How does a small protein grip a surface built mostly from loops? This site, on the UPF0276 protein SAMN02800691_3410 from Pseudomonadota, mixes aromatic rings, leucines and prolines with acidic side chains and polar backbone. A binder has to cover the greasy parts while compensating any polar group it cuts off from water.

The target sequence: MSPLSAGLGFKPQHVRDALDASLPGLWFEVHPENYLADGGPAPAMLDALSERHPVSLHGVSLSLAGASPPDAEHLRRLRQLIDRVQPALVSEHLAWSAWGGTYLPDLLPFPRTHDALAHVVDNLARSQDALGRRISIENPSHYLAIDGHAWSETDFLAELVRRTGCGLLLDVNNVHVSAHNLGTSARAYLDAFPLQAVTEVHLAGHGVDASLDGGLLVDSHDAAVAEPVWELYRYVLQRMGPVPTLIERDGNVPAFDELMSECLRANDMLSAQEKAA

The starting design, a 73-residue minibinder: MLRFSDIAAVARLVRKLPDGSTLWIIIFLLRNGDPYIARFKDRPSEEILTTDNGDRVRIEIDENGRWRLTFLD

Here is the predicted structure of the unmutated complex.
Amino acid sequence: MSPLSAGLGFKPQHVRDALDASLPGLWFEVHPENYLADGGPAPAMLDALSERHPVSLHGVSLSLAGASPPDAEHLRRLRQLIDRVQPALVSEHLAWSAWGGTYLPDLLPFPRTHDALAHVVDNLARSQDALGRRISIENPSHYLAIDGHAWSETDFLAELVRRTGCGLLLDVNNVHVSAHNLGTSARAYLDAFPLQAVTEVHLAGHGVDASLDGGLLVDSHDAAVAEPVWELYRYVLQRMGPVPTLIERDGNVPAFDELMSECLRANDMLSAQEKAA
Amino acid sequence: MLRFSDIAAVARLVRKLPDGSTLWIIIFLLRNGDPYIARFKDRPSEEILTTDNGDRVRIEIDENGRWRLTFLD
Repeated sequence: MSPLSAGLGFKPQHVRDALDASLPGLWFEVHPENYLADGGPAPAMLDALSERHPVSLHGVSLSLAGASPPDAEHLRRLRQLIDRVQPALVSEHLAWSAWGGTYLPDLLPFPRTHDALAHVVDNLARSQDALGRRISIENPSHYLAIDGHAWSETDFLAELVRRTGCGLLLDVNNVHVSAHNLGTSARAYLDAFPLQAVTEVHLAGHGVDASLDGGLLVDSHDAAVAEPVWELYRYVLQRMGPVPTLIERDGNVPAFDELMSECLRANDMLSAQEKAA
Repeated sequence: MLRFSDIAAVARLVRKLPDGSTLWIIIFLLRNGDPYIARFKDRPSEEILTTDNGDRVRIEIDENGRWRLTFLD
């Protein structure tokens, strides 16, 4: 079986193309929340996809930074999906995604205090126990600097790994966007990132508008991967070696062949890195 | 009362008003579930929020749209 190489975020509008694709090491990622129903077209589509290709589950609703434990019923349904689909990778965001029982449309940033770290550690440990496996945590994008954090983000992530045994999902586009938005160094961030724990990389596009009206356009994943993001990807691969890499596109979704061309570019870079190792 | 240790998450919104000005909104989501909301009519190059107990937070937005929050003594 070929190891995971470059993959694509799965779009239902491309299901036929995805089922027919035959690139060695190709894999697909879904948001599991869209596939938790007990039956019907969505679970059947995911079953068909998983029979043809390795799949990754990338969650958006555990709300690991939240004050309450992750929802037990959600964890139960997610565990059943994991047992059925046998995903190659499982990951989640470091953010609030639910408040007062209401699912929030955005993943909200939070202050990295000692109490916040303890809460996330508990929530993550409970989630991994309930799911019966390690999951990986994604670095968020930032558009707002908070002074007074007890932990740098990279140290916070390193503590999560140390205390829970979790993996990390490195989103290189988020690194680029955050460095631009905060006026910091993307390369310094990557130099401090716990690369030994990285199980998956995300590449995506962004739109940046420096409007004085607070054109705080965050990473929208609605454009092709920008060259600066490709440059940061090369930089980090030279330091950590090849790791499964996803091309993520959420909006303004192009034809499958266009996404596949970005996927092939990542595949070529991973192949080149494997030969150099 | 707004304290750094009470904040669970931060959200921001920007909204155009009918008179052509821009409303800048920061929402602090507190661990007890209550929101604390601050509103500004123009881009706040620097603003200080003061609670009834004298706790202060500085909000800065530069000409490039970069936000910085600093909790003061």

All structures and outcomes here are computed, so each verdict reflects a predicted interface and never a laboratory measurement. Each candidate is built on, and compared with, the best design so far, called the reference. The first reference is the starting design, which the prediction cannot place reliably on the target.

## Candidate 1: F4I and L30M

With F4I and L30M, the design ranks better and becomes the reference. The binder now has a defined pose, in which its loop residue Ile4 rests against the target's Pro111 and Gly148. Met30, on strand 2, makes no consistent contact with the target. A branched aliphatic side chain may fit this patch better than a phenyl ring, but the two substitutions come together and neither can take sole credit.

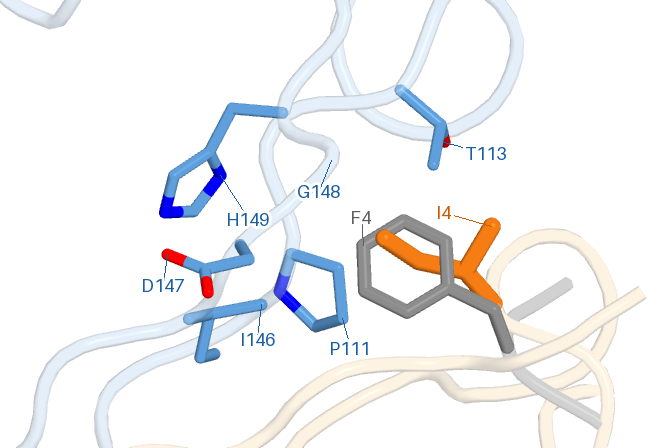
F4I near the target's Pro111 and Gly148, with the old side chain gray, the new one orange and target residues blue. Here and below, any dashes link polar atoms that lie close in one sampled model; a bond that most other predictions lack is treated as absent in the text.

## Candidate 2: A8L

A8L ranks far worse, so the binder keeps Ala8. In the reference, this strand 1 residue lies against the target's Trp96; with leucine, the complex has no reliable pose. The likely explanation is space: a methyl group fits close to the indole ring, where a larger side chain could force the partners apart.

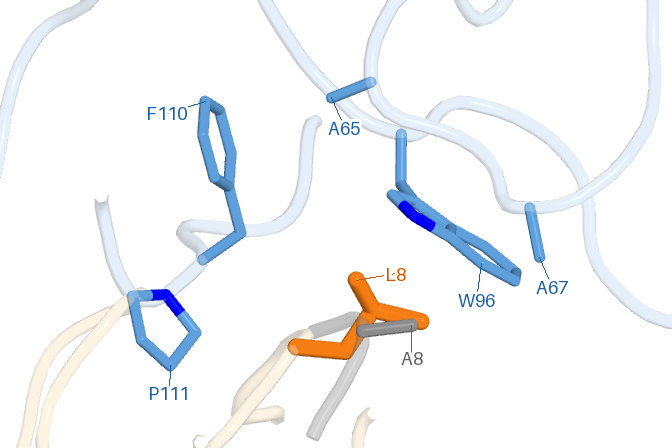
A8L laid onto the reference pose, with the target's Trp96, Phe110 and Pro111.

## Candidate 3: A8K, R31Y and R68A

When A8K, R31Y and R68A are combined, the modelled interface deteriorates sharply, and the reference stands. No dependable pose remains. Lysine brings bulk and charge to the position beside the target's Trp96, while alanine removes the salt bridge from binder Arg68, on strand 6, to target Asp147. Either could be costly, though this candidate cannot separate them from the change at loop position 31.

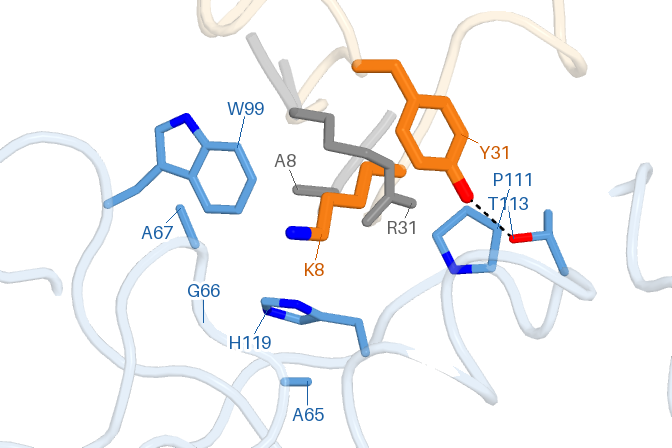
A8K and R31Y, shown with target residues including Ala67, Pro111 and Thr113.

## Candidate 4: R31Y

On its own, R31Y is expected to enhance affinity, and it is carried forward. The binder's Arg31 only grazes the target's Ala67, Thr113, Ala116 and His119, whereas Tyr31 settles against Ala67. A flat ring probably covers that small nonpolar surface better than a flexible, charged chain. This also points to A8K, R68A or both as the trouble in candidate 3.

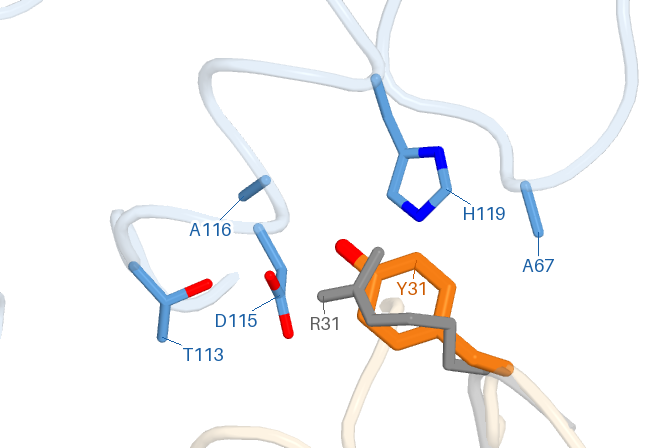
R31Y beside the target's Ala67, Thr113, Ala116 and His119.

## Candidate 5: I7L, A11V and L29F

The trio I7L, A11V and L29F ranks much worse and is dropped. In the reference, the binder's loop residue Ile7 meets target Pro111, Ala11 on strand 1 meets Leu108, and Leu29 on strand 2 meets Trp96 and Trp99. All three replacements are hydrophobic, yet the pose becomes uncertain. Shape evidently matters here, although the damage cannot be assigned to any one position.

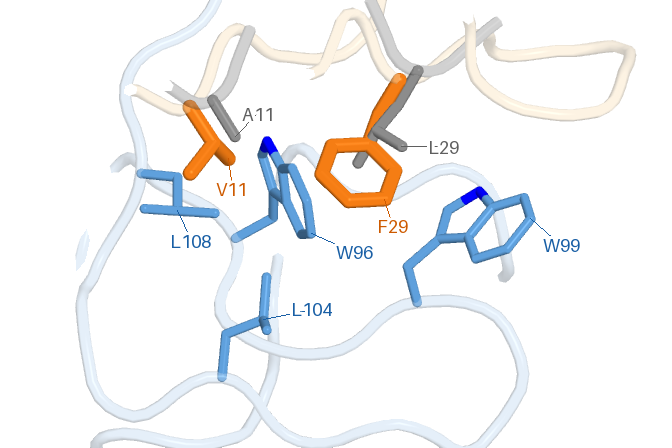
L29F and A11V with the target's Trp96, Trp99, Leu104 and Leu108.

## Candidate 6: I4V

The modelled interface deteriorates with I4V, and isoleucine stays. The binder's Ile4 touches the target's Pro111, Thr113 and Gly148 in the current reference. Valine, one carbon shorter, keeps the first two but misses Gly148, suggesting that isoleucine's extra reach helps it span the two target loops.

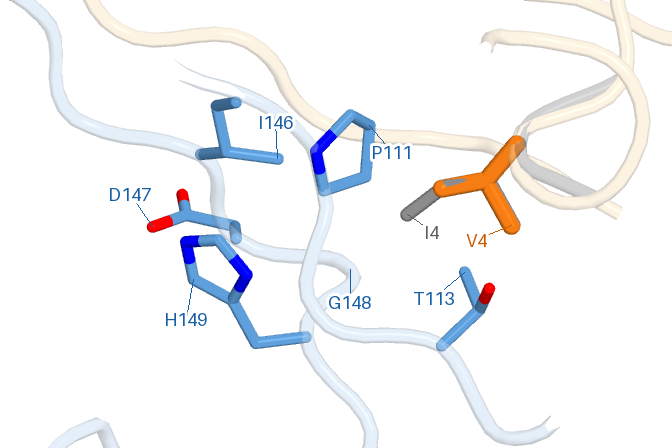
I4V among the target's Pro111, Thr113 and Gly148.

## Candidate 7: A11Q, L29Y and N64K

Together, A11Q, L29Y and N64K rank better, giving a new reference. The binder's Gln11 keeps alanine's contact with target Leu108. Tyr29 retains Trp99 and trades Trp96 for Leu108, while loop residue Lys64, like the asparagine before it, merely brushes Gly215 and Leu216. Nearby, binder Arg66 gains contact with target Leu216 and loses a hydrogen bond to the His180 backbone.

Glutamine and tyrosine both pair a nonpolar stretch with a polar tip, which may suit a partly exposed patch. Their individual contributions are unresolved.

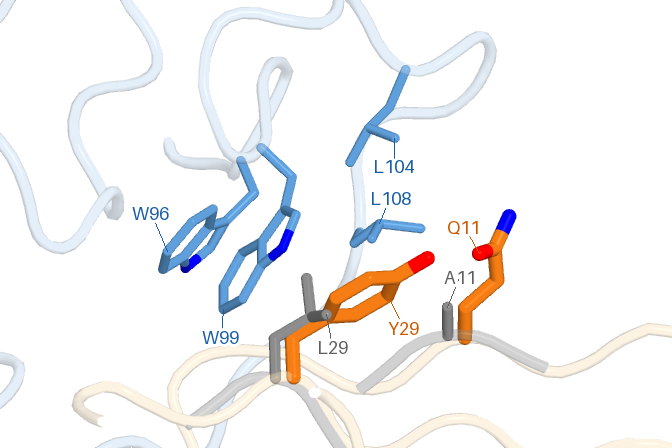
L29Y and A11Q around the target's Trp96, Trp99 and Leu108.

## Candidate 8: E63Y

E63Y leaves the ranking essentially unchanged and is not adopted. Neither glutamate nor tyrosine at this binder loop position holds a contact with the target, so the new ring apparently has nothing to cover. Binder Arg66 slips away from target Leu216 at no evident cost.

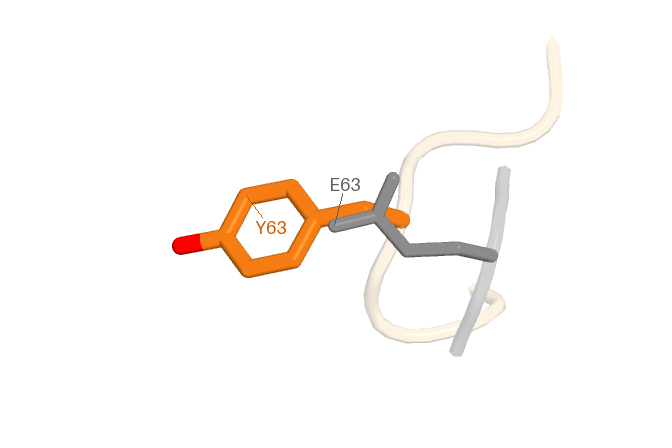
E63Y, with no target residue near enough to be drawn.

## Candidate 9: K64Y

The modelled interface holds about level with K64Y, so lysine remains. Both side chains only skim the target's Gly215 and Leu216. Swapping a charge for a ring to so little effect suggests that this binder position is peripheral.

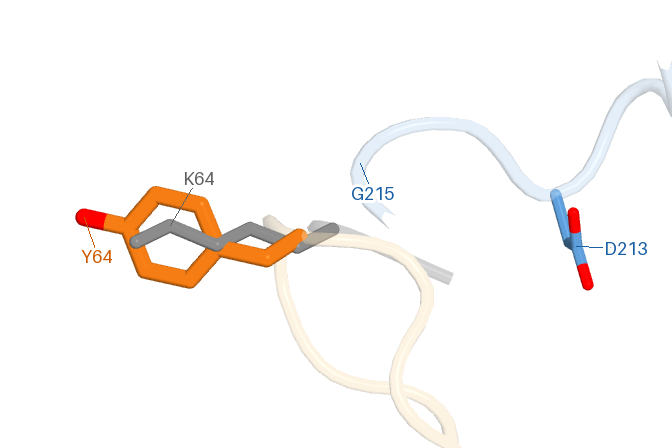
K64Y near the target's Asp213 and Gly215.

## Candidate 10: K64R, R68D and L69F

Combining K64R, R68D and L69F is expected to reduce affinity greatly, and none is kept. The prediction no longer settles on a pose. In the reference, binder Arg68 lies along target Ala145 and pairs with Asp147, so an aspartate would replace attraction with repulsion. Leu69, also on strand 6, touches target Leu144 and forms backbone hydrogen bonds with Ala145 and Asp147, an arrangement that phenylalanine might crowd. Both are likelier culprits than the mild change at position 64, but neither is tested alone.

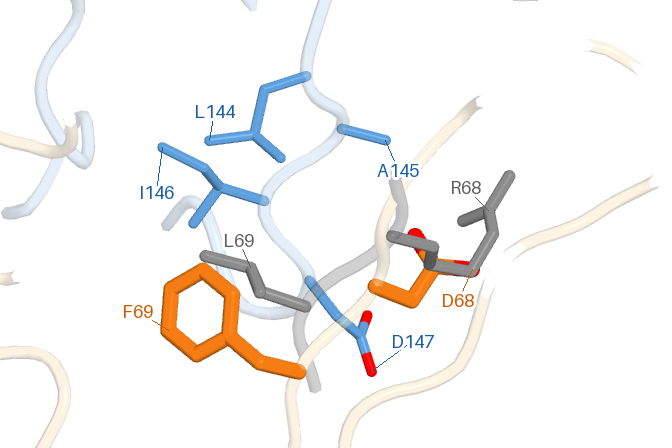
L69F and R68D alongside the target's Leu144, Ala145, Ile146 and Asp147.

## Candidate 11: W67L

W67L ranks about the same, and the reference keeps its tryptophan. Leucine at this strand 6 position preserves both the contact with target Leu144 and the backbone hydrogen bond to Ala145, so the large ring seems dispensable. Binder Arg66 loses touch with Leu216, and Leu69 with Leu144, without a clear penalty.

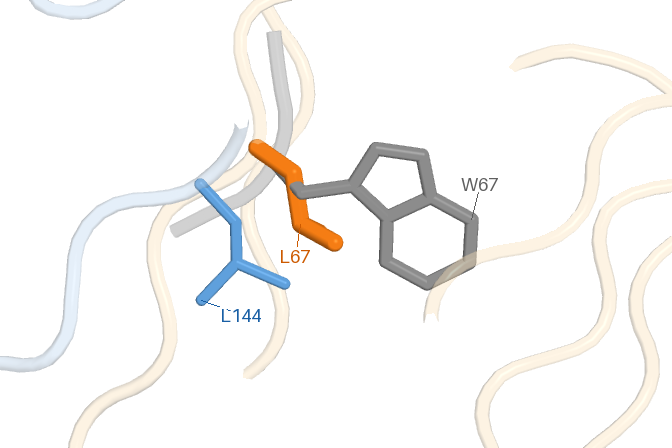
W67L next to the target's Leu144.

## Candidate 12: T70G

The modelled interface improves with T70G, which joins the reference. Binder Thr70, on strand 6, presses against target Asp147 and hydrogen-bonds to it, while glycine hardly reaches it. Elsewhere, binder Arg12 gains contact with target Leu144 and gives up a salt bridge to Asp209, and Arg66 shifts from Leu216 to Gly183. The local contacts do not explain the gain; removing the side chain may let the binder seat itself differently.

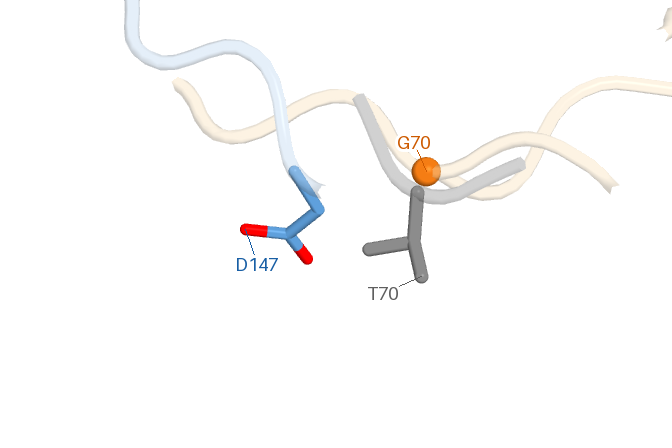
T70G beside the target's Asp147.

## Candidate 13: D34T, W67V and G70T

A design carrying D34T, W67V and G70T ranks worse and is set aside. Binder loop position 34 stays clear of the target, and Val67 keeps tryptophan's contacts with Leu144 and Ala145. Thr70 regains its hydrogen bond to Asp147, while Arg12 exchanges Leu144 for Asp209 again and Arg66 leaves Gly183. This largely reverses candidate 12, making G70T the natural suspect, though the other substitutions may contribute.

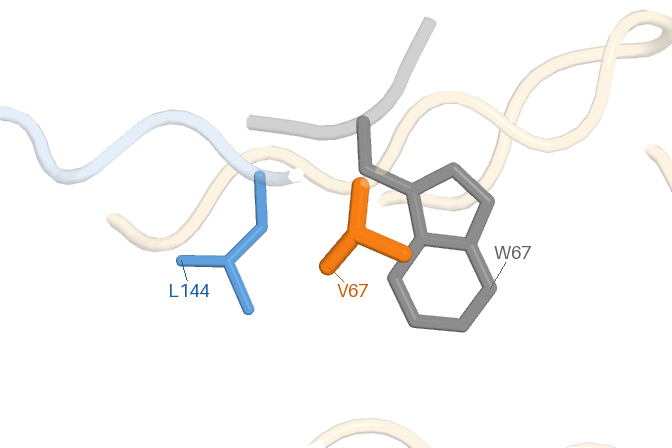
W67V against the target's Leu144.

## Candidate 14: R12Q

R12Q ranks far worse, leaving the reference in place. From strand 1, the binder's Arg12 lies against the target's Tyr143 and Leu144. The shorter glutamine loses Tyr143 and only grazes Leu144. Arginine's long chain and flat, charged head probably suit this aromatic and aliphatic pair, even without the salt bridge to Asp209.

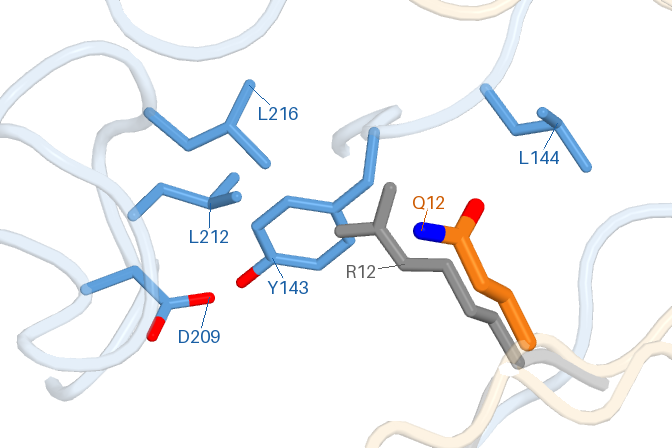
R12Q with the target's Tyr143, Leu144 and Asp209.

## The resulting design

Candidate 12 is the best overall, carrying F4I, A11Q, L29Y, L30M, R31Y, N64K and T70G. It ranks far better than the start, and its interface is predicted with confidence.

Its sequence: MLRISDIAAVQRLVRKLPDGSTLWIIIFYMYNGDPYIARFKDRPSEEILTTDNGDRVRIEIDEKGRWRLGFLD

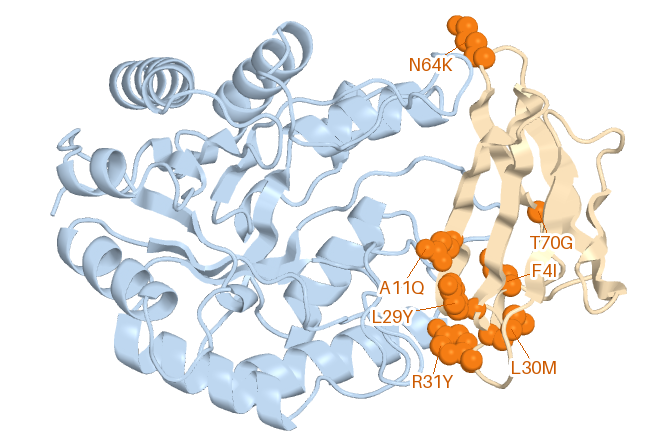
The final complex, with the target pale blue, the binder pale orange and side chains that differ from the start as orange spheres.

## What this target wants

The predictions favor a binder anchored by backbone hydrogen bonds along two strands. On strand 1, Ala8 bonds to target Trp96 and Val10 to Pro109. On strand 6, Trp67 and Leu69 pair with the target backbone at Ala145 and Asp147.

Around these anchors, the favored binder side chains are isoleucine at 4 to reach Pro111 and Gly148, a small alanine at 8, arginine at 12 over Tyr143 and Leu144, tyrosine at 31 against Ala67, and glycine at 70. Gln11 and Tyr29 suit the Leu108 and Trp99 patch, and Arg68 complements Asp147, though that evidence comes from combined substitutions. Position 67 accepts tryptophan or leucine, while 63 and 64 offer little leverage.

The predictions argue against adding bulk at 8, shortening 4 or 12, and probably removing the positive charge at 68. They also caution against assuming that a greasier side chain or an extra hydrogen bond will help, since fit appears to count for more on this surface.